# Designing a minibinder for a LysM domain-containing protein

The target is a LysM domain-containing protein from the Acinetobacter calcoaceticus/baumannii complex.

Target sequence: MSNIHIVKKGDTLWGISNKYHIKLNELIEINGLYGRKKNLLKIGQQIYLEKENVKKYDTTLVIKIYDLKWEPITHGKLLLEYDDKCHLATSNDKGVIEDIQIEDALKGIKISFYTLKNKFELIAHHKTLPLGKKILKLSSRAMMIKGNTYKVEGIPRTNTKTIEKELKVALLHK

Starting minibinder: MLKEKTYYVFSFESEDGELYNIQAPKQKGKSALEIAKIAIKISKKRGYKNPVLNSYFPRKVYE

Predicted complex (target, then binder):
Amino acid sequence: MSNIHIVKKGDTLWGISNKYHIKLNELIEINGLYGRKKNLLKIGQQIYLEKENVKKYDTTLVIKIYDLKWEPITHGKLLLEYDDKCHLATSNDKGVIEDIQIEDALKGIKISFYTLKNKFELIAHHKTLPLGKKILKLSSRAMMIKGNTYKVEGIPRTNTKTIEKELKVALLHK
Amino acid sequence: MLKEKTYYVFSFESEDGELYNIQAPKQKGKSALEIAKIAIKISKKRGYKNPVLNSYFPRKVYE
């Protein structure tokens, strides 16, 4: 996972330092929690456990992946390209990849899904990313790759062509 | 018997800061940006406000 502890009710820096076997003064230094700050931990506050994790990230992504029917894709493998590096990730039991920390939002992200054809295929490309913690929802047409059998479903051709087009596009997200 | 179809995958950001993708089939006689306008309508029908297109790419599907 990450080298970050999320503050919970009852936490103190001393307690956290003991839990992770880190000298208290090192934990204070890593997080800049001098003076009164060391006594004012807020529930949900992130406490970094190693210096290398005290980086200013432009963007933190939570990626949620769904099949054509809007069901979570659990244990799906993703190739993520950000910060000029390739990163492998696997979705959890809820179809989620949490806390992807990105240093340079201006370089964006490319996301590829590992398919039944035993290769990664691009499913999303954001050339730039917004700052802060953001949710990225992907309707992965990885099910479309499973489904050389999947079809873009639509209403039969009638006098509703505009609605048919919108329904076909919408089914890619359901 | 399988036919090749081209879809565009559009990457959007909503005013609320949510990121998402939309895929739409390529249509004869329409540019990718014209198809993007359809994707924007779908985004709005799904409740995304002021969707902004970040990028797109073509993807081939066999069906």

Nothing here has been tested at the bench: all structures and effects on binding are computed predictions.

## Ile38Phe

Ile38Phe is predicted to bind about as well as the starting design, our first template. Neither side chain at this position in the binder's helix keeps steady contact with the target, so the ring adds bulk without adding interface. Ile38 stays.

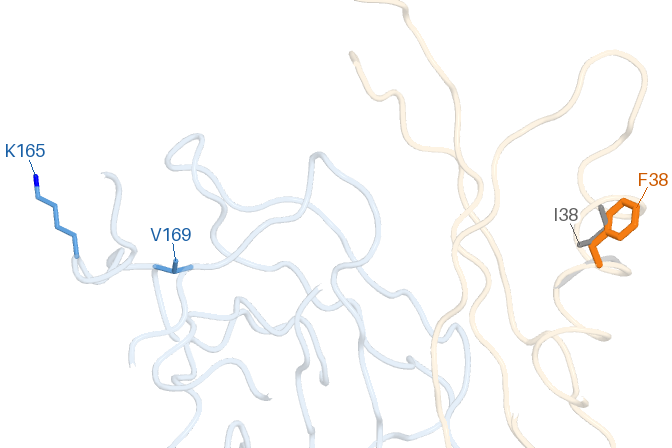
Ile38Phe near target Lys165 and Val169, with the old side chain gray, the new one orange and target residues blue. Throughout, dashed lines are the polar contacts of just the one model drawn; the text follows the consensus of the predictions, so the two can differ.

## Glu63Lys

Predicted binding is essentially unchanged by Glu63Lys. This reverses the charge of the binder's last residue, which has no lasting target contact in either form. The pose shifts and binder Gln23 gains a hydrogen bond to the backbone of target Arg141, without evident benefit. The template keeps Glu63.

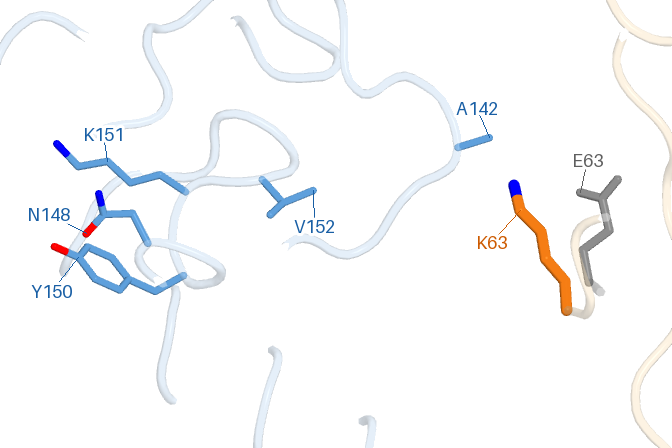
Glu63Lys, shown with target Asn148, Tyr150 and Lys151.

## Tyr7Phe

The Tyr7Phe variant is also predicted to bind much like the template. In the binder's first strand, Tyr7 rests against target Arg141, whereas phenylalanine lies against neighboring Ala142. The hydroxyl appears dispensable here, but removing it gains nothing, and Tyr7 remains.

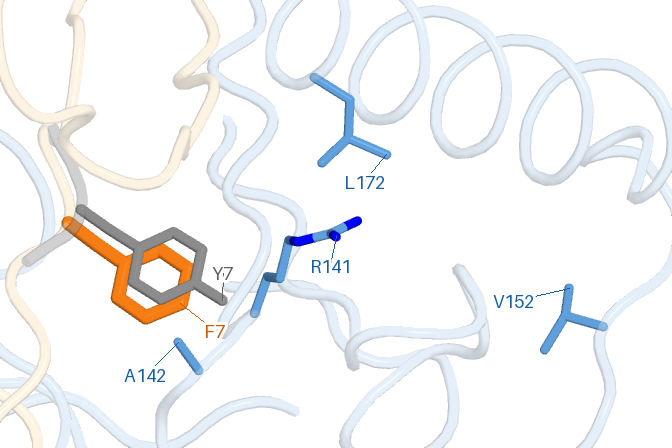
Tyr7Phe beside target Arg141 and Ala142.

## Ser11Val

Ser11Val is predicted to bind worse and is dropped. Ser11, also in the first strand, hydrogen-bonds to the backbone of target His125 and touches His126. The variant has no reliable pose to inspect, but valine cannot make that side-chain bond and may crowd the target's backbone.

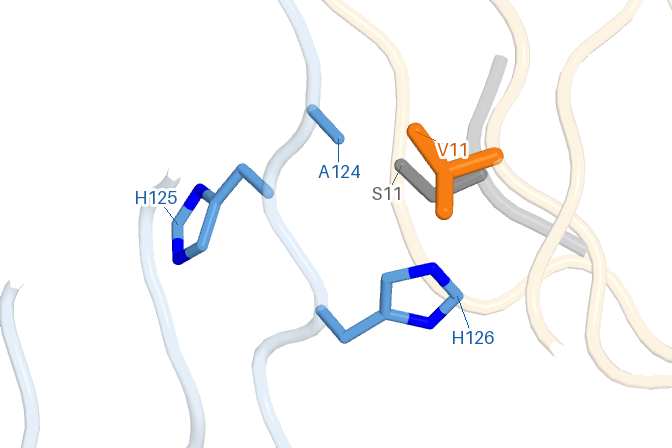
Ser11Val laid onto the template's pose, near target His125 and His126.

## Ser11Asn and Gln23Pro

Together, Ser11Asn and Gln23Pro are predicted to bind worse, so neither is kept. No dependable pose emerges. Asparagine is polar but may be too long to replace serine beside target His125. Proline replaces a contact partner of target Arg141 and could distort the binder's second strand. Either mutation might be responsible.

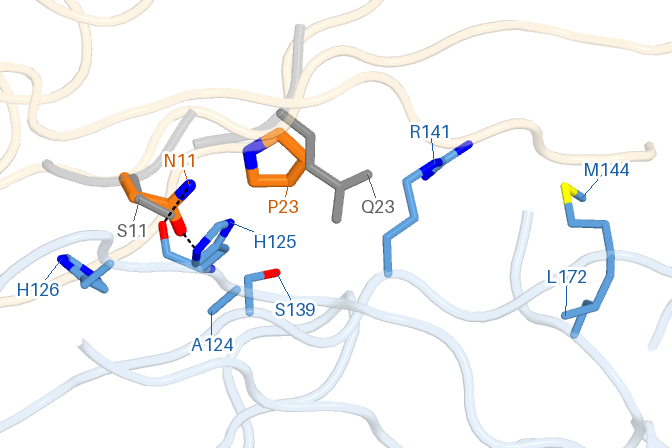
Ser11Asn and Gln23Pro, with target His125, His126, Ser139 and Arg141.

## Ala24Val and Asn54Ser

The variant carrying Ala24Val and Asn54Ser is predicted to bind far better and becomes the template. Position 24, in the second strand, stays clear of steady target contact, although valine generally suits strands. In the third strand, Asn54 touches target His126 and hydrogen-bonds to Lys127 and Thr128; serine retains only the bond to the Lys127 backbone.

The binder also shifts. Its Val9 now meets target Ile123, Ser55 leans on His125, and Arg59 bonds to the Ser140 backbone. Meanwhile, binder Glu18 loses its salt bridge to target Lys137, and binder Phe57 leaves His125. A better overall seating may outweigh these losses, but neither mutation can be credited alone.

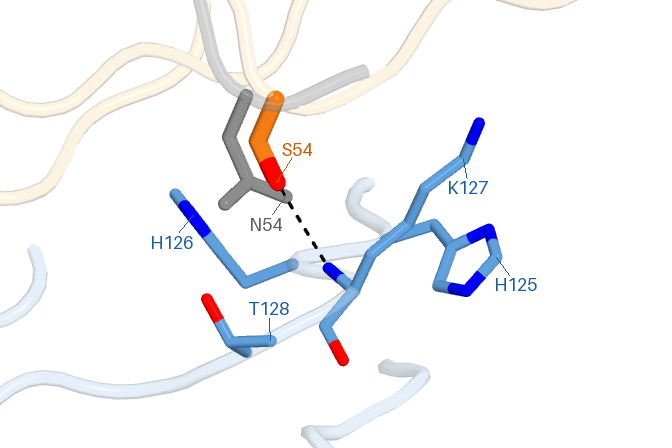
Asn54Ser beside target His126, Lys127 and Thr128.

## Ser54Thr

Predicted binding is far worse with Ser54Thr, and the model cannot place the binder with confidence. Threonine retains the hydroxyl that serine offers to the backbone of target Lys127, but adds a methyl group. Branching so close to the binder's main chain may not fit here. Ser54 stays.

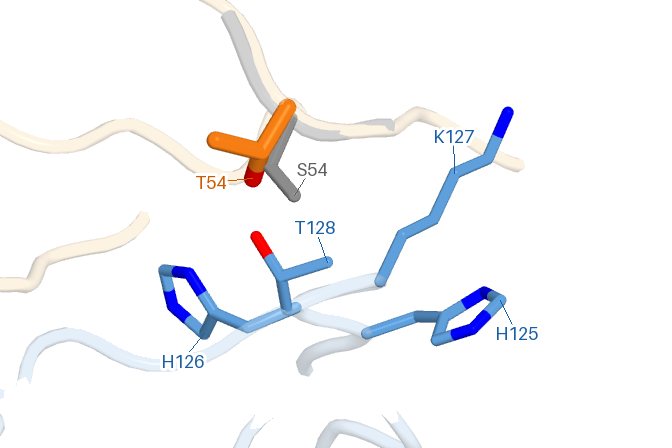
Ser54Thr overlaid on the template's pose, near target His126, Lys127 and Thr128.

## Leu19Ile

Leu19Ile is predicted to bind far worse and is discarded. Both isomers at this second-strand position nestle against target His126, Pro130 and Leu136 and preserve main-chain hydrogen bonds with Ile135 and Lys137. Only the contact between binder Val9 and target Ile123 disappears. That hardly explains so large a drop, though leucine's shape may matter.

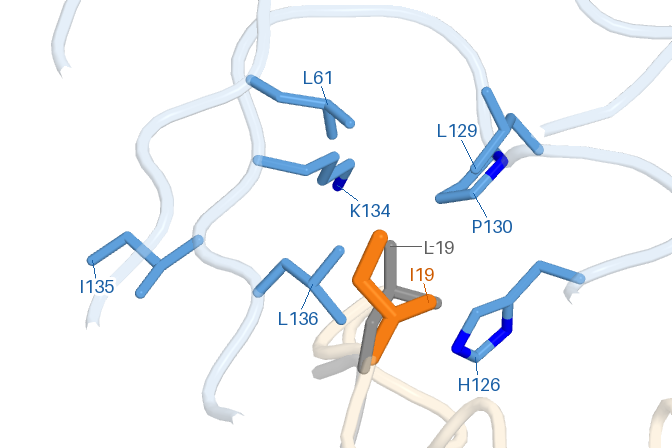
Leu19Ile among target His126, Pro130, Ile135 and Leu136.

## Arg46Val and Phe57Gln

Combining Arg46Val with Phe57Gln gives a variant predicted to bind far worse, with no trustworthy pose. Arg46, in the helix, only grazes target Trp70, while Phe57, in the third strand, covers target Leu122, Ile123 and Ala124. Putting a polar amide on that nonpolar stretch is the likelier cause, though it is not isolated. Both mutations are rejected.

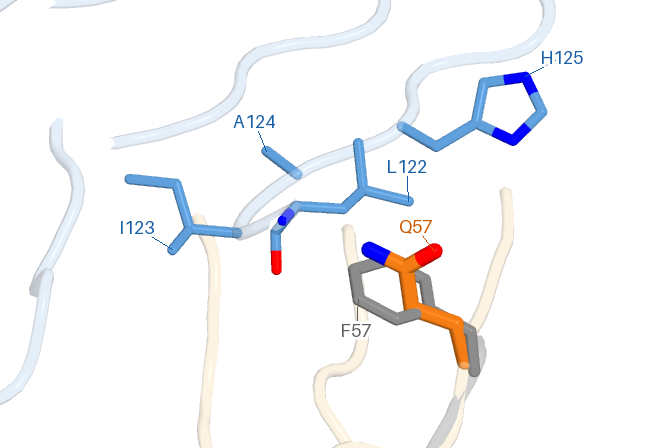
Phe57Gln placed on the template's pose, against target Leu122, Ile123 and Ala124.

## Tyr7Trp and Ser54Leu

Tyr7Trp with Ser54Leu is likewise predicted to bind far worse, and the template stands. The pose is uncertain. Tryptophan enlarges the ring facing target Arg141, and leucine removes the hydroxyl bonded to the backbone of target Lys127. The threonine result makes position 54 suspect without clearing the tryptophan.

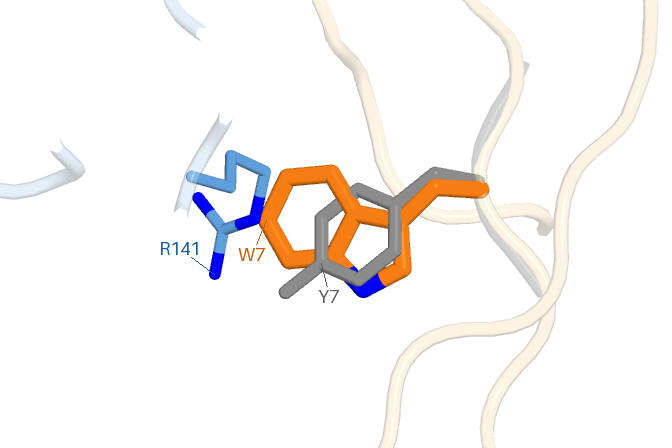
Tyr7Trp superimposed on the template's pose, beside target Arg141.

## Asn21Phe and Ser54Asn

The pair Asn21Phe and Ser54Asn is predicted to bind far worse and is not adopted. No convincing pose is found. In the second strand, Asn21 hydrogen-bonds to the backbones of target Ile123 and Ser139, touches Leu138, and pairs its main chain with Lys137. A phenyl ring cannot supply the side-chain bonds. Asparagine at 54 is compatible with a pose in the starting design, which points toward Phe21, although reversing the serine mutation may also cost something.

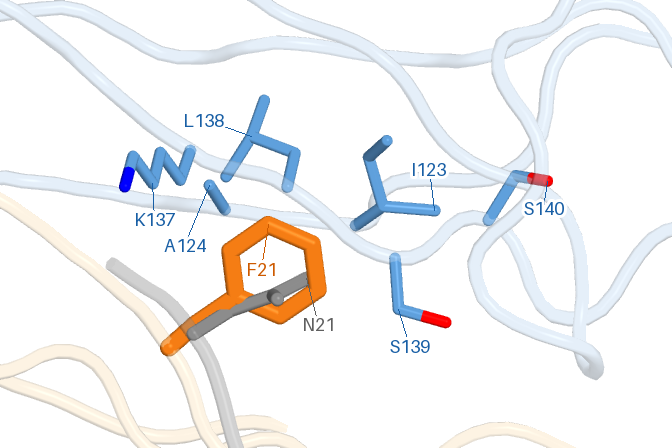
Asn21Phe laid onto the template's pose, near target Ile123, Leu138 and Ser139.

## Glu13Gln

With Glu13Gln, the design is predicted to bind better, and this variant becomes the template. Glu13, in the first strand, lies against target Pro130. Glutamine instead hydrogen-bonds to target His126 and the Thr128 backbone, while binder Leu19 gains contact with target Lys134. The neutral amide can donate hydrogen bonds, and may also be easier to shield from water than a charged carboxylate.

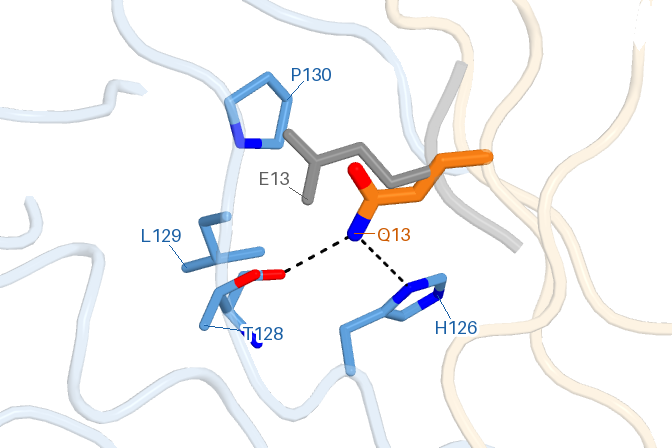
Glu13Gln beside target His126, Thr128 and Pro130.

## Gln23His

Gln23His is predicted to bind better still and is carried into the template. Gln23 touches target Arg141 and bonds to the Ser139 backbone; histidine retains only the Arg141 contact. Binder Ser55 also loses touch with target Lys127. A flat ring may sit well against arginine, but the contacts alone do not account for the gain.

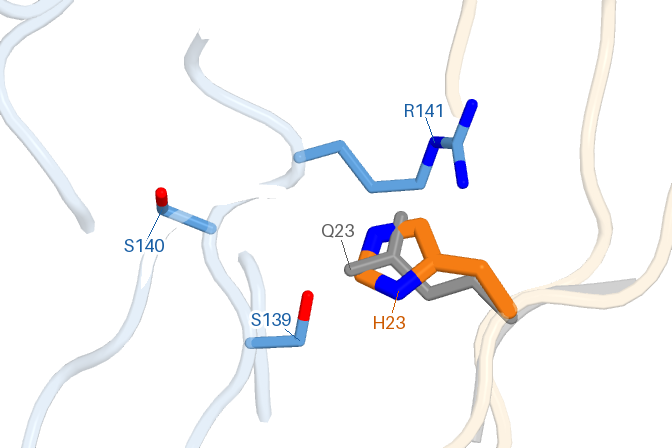
Gln23His next to target Ser139 and Arg141.

## Gln13Leu

Gln13Leu leaves predicted binding about level, so Gln13 stays. Leucine exchanges the hydrogen bonds to target His126 and Thr128 for nonpolar contact with Pro130. Binder Ser55 regains target Lys127, and binder Leu19 loses Lys134. Since both neutral residues serve, glutamine's advantage over glutamate may come from removing the charge more than from its particular bonds.

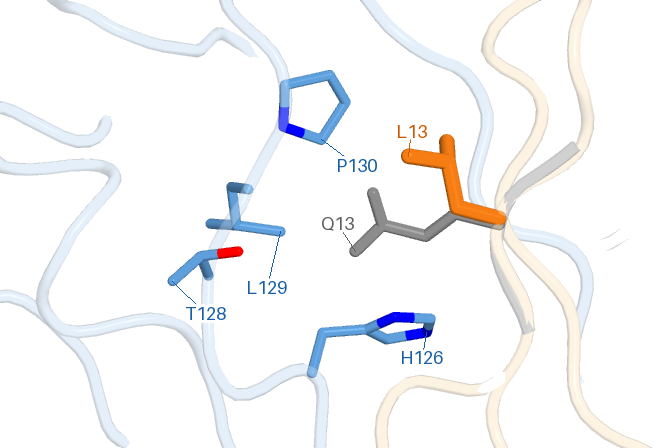
Gln13Leu with target His126, Thr128 and Pro130.

## Tyr7Asp and Val9Leu

Far worse binding is predicted for Tyr7Asp with Val9Leu, and both are set aside. In this template, Tyr7 both touches and hydrogen-bonds to target Arg141. Aspartate makes no steady contact despite its complementary charge. Leu9, in the same strand, still meets target Ile123, but the pose moves: binder Asn21 loses its bond to the Ile123 backbone, while binder His23 gains one to that of Ser139. Either the missing ring or the longer leucine could unseat the binder.

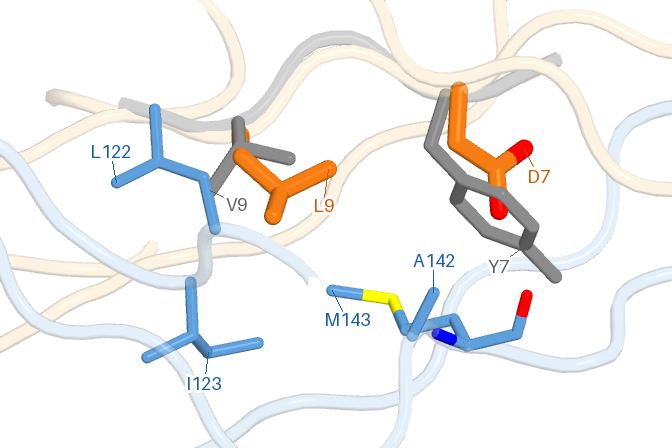
Tyr7Asp and Val9Leu, with the old binder laid onto the new pose, near target Ile123, Ala142 and Met143.

## Tyr20Phe

Tyr20Phe makes no clear difference to predicted binding. Tyr20, in the second strand, lies against target Lys137, while phenylalanine only brushes His126, Leu136 and Lys137. The hydroxyl seems to contribute little, and the template keeps tyrosine.

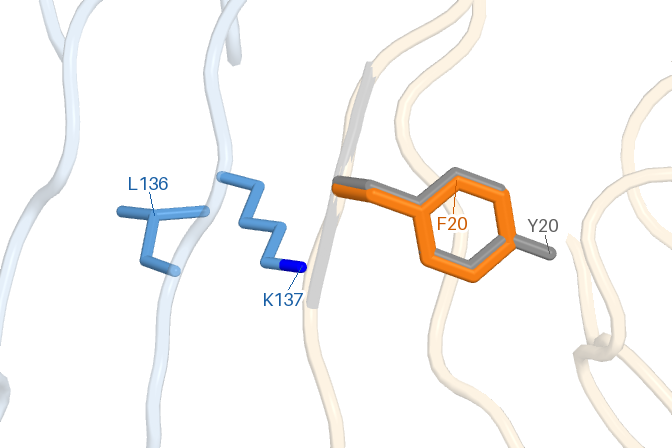
Tyr20Phe near target Leu136 and Lys137.

## Gln13Arg and Asn21Gln

The variant with Gln13Arg and Asn21Gln is predicted to bind far worse and is rejected. It yields no reliable pose. Arginine brings length and charge to the site beside target His126 and Thr128. Glutamine extends the amide at 21 by one carbon, perhaps misaligning it with the backbones of target Ile123 and Ser139. Their separate effects are unknown.

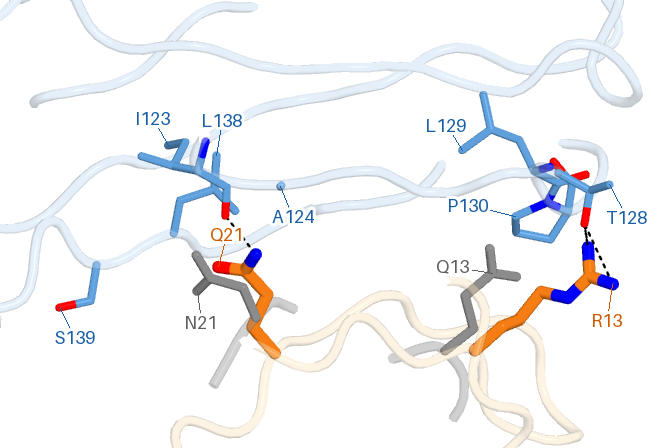
Gln13Arg and Asn21Gln, with target Ile123, Thr128, Pro130 and Ser139.

## What this target wants from a binder

The best design carries Glu13Gln, Gln23His, Ala24Val and Asn54Ser. It is predicted to bind far better than the starting design, with a confidently modelled interface.

Final sequence: MLKEKTYYVFSFQSEDGELYNIHVPKQKGKSALEIAKIAIKISKKRGYKNPVLSSYFPRKVYE

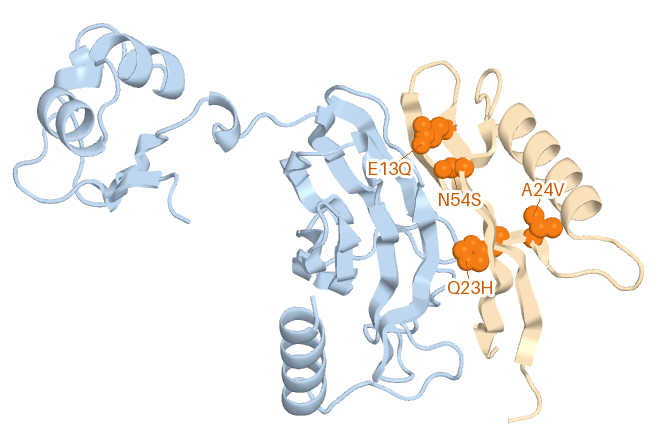
The final complex, with the target pale blue, the binder pale orange and side chains that differ from the start as orange spheres.

The predictions favor a binder whose second strand pairs with target Ile135 and Lys137 through the main chains of Leu19 and Asn21. Around this pairing, they favor compact polar side chains facing the target's backbone: Ser11 at His125, Asn21 at Ile123 and Ser139, and Ser54 at Lys127. Ser54 is best kept with Val24, since their benefit appears as a pair.

Nonpolar contact comes from binder Leu19 against target His126, Pro130 and Leu136, and from binder Val9 and Phe57 along the target strand around Ile123. Position 13 appears to prefer a neutral residue, glutamine or leucine. Rings at binder positions 7 and 23 suit target Arg141. In the final model, binder Arg59 and Glu63 add salt bridges to target Glu121 and Arg141, though their value there is untested.

The clearest things to avoid are valine at 11, isoleucine at 19 and threonine at 54, all branched next to the main chain and each predicted to weaken binding alone. Enlarging Asn21 or replacing the rings at 7 and 57 with polar groups also looks unfavorable, although that evidence comes only from paired mutations.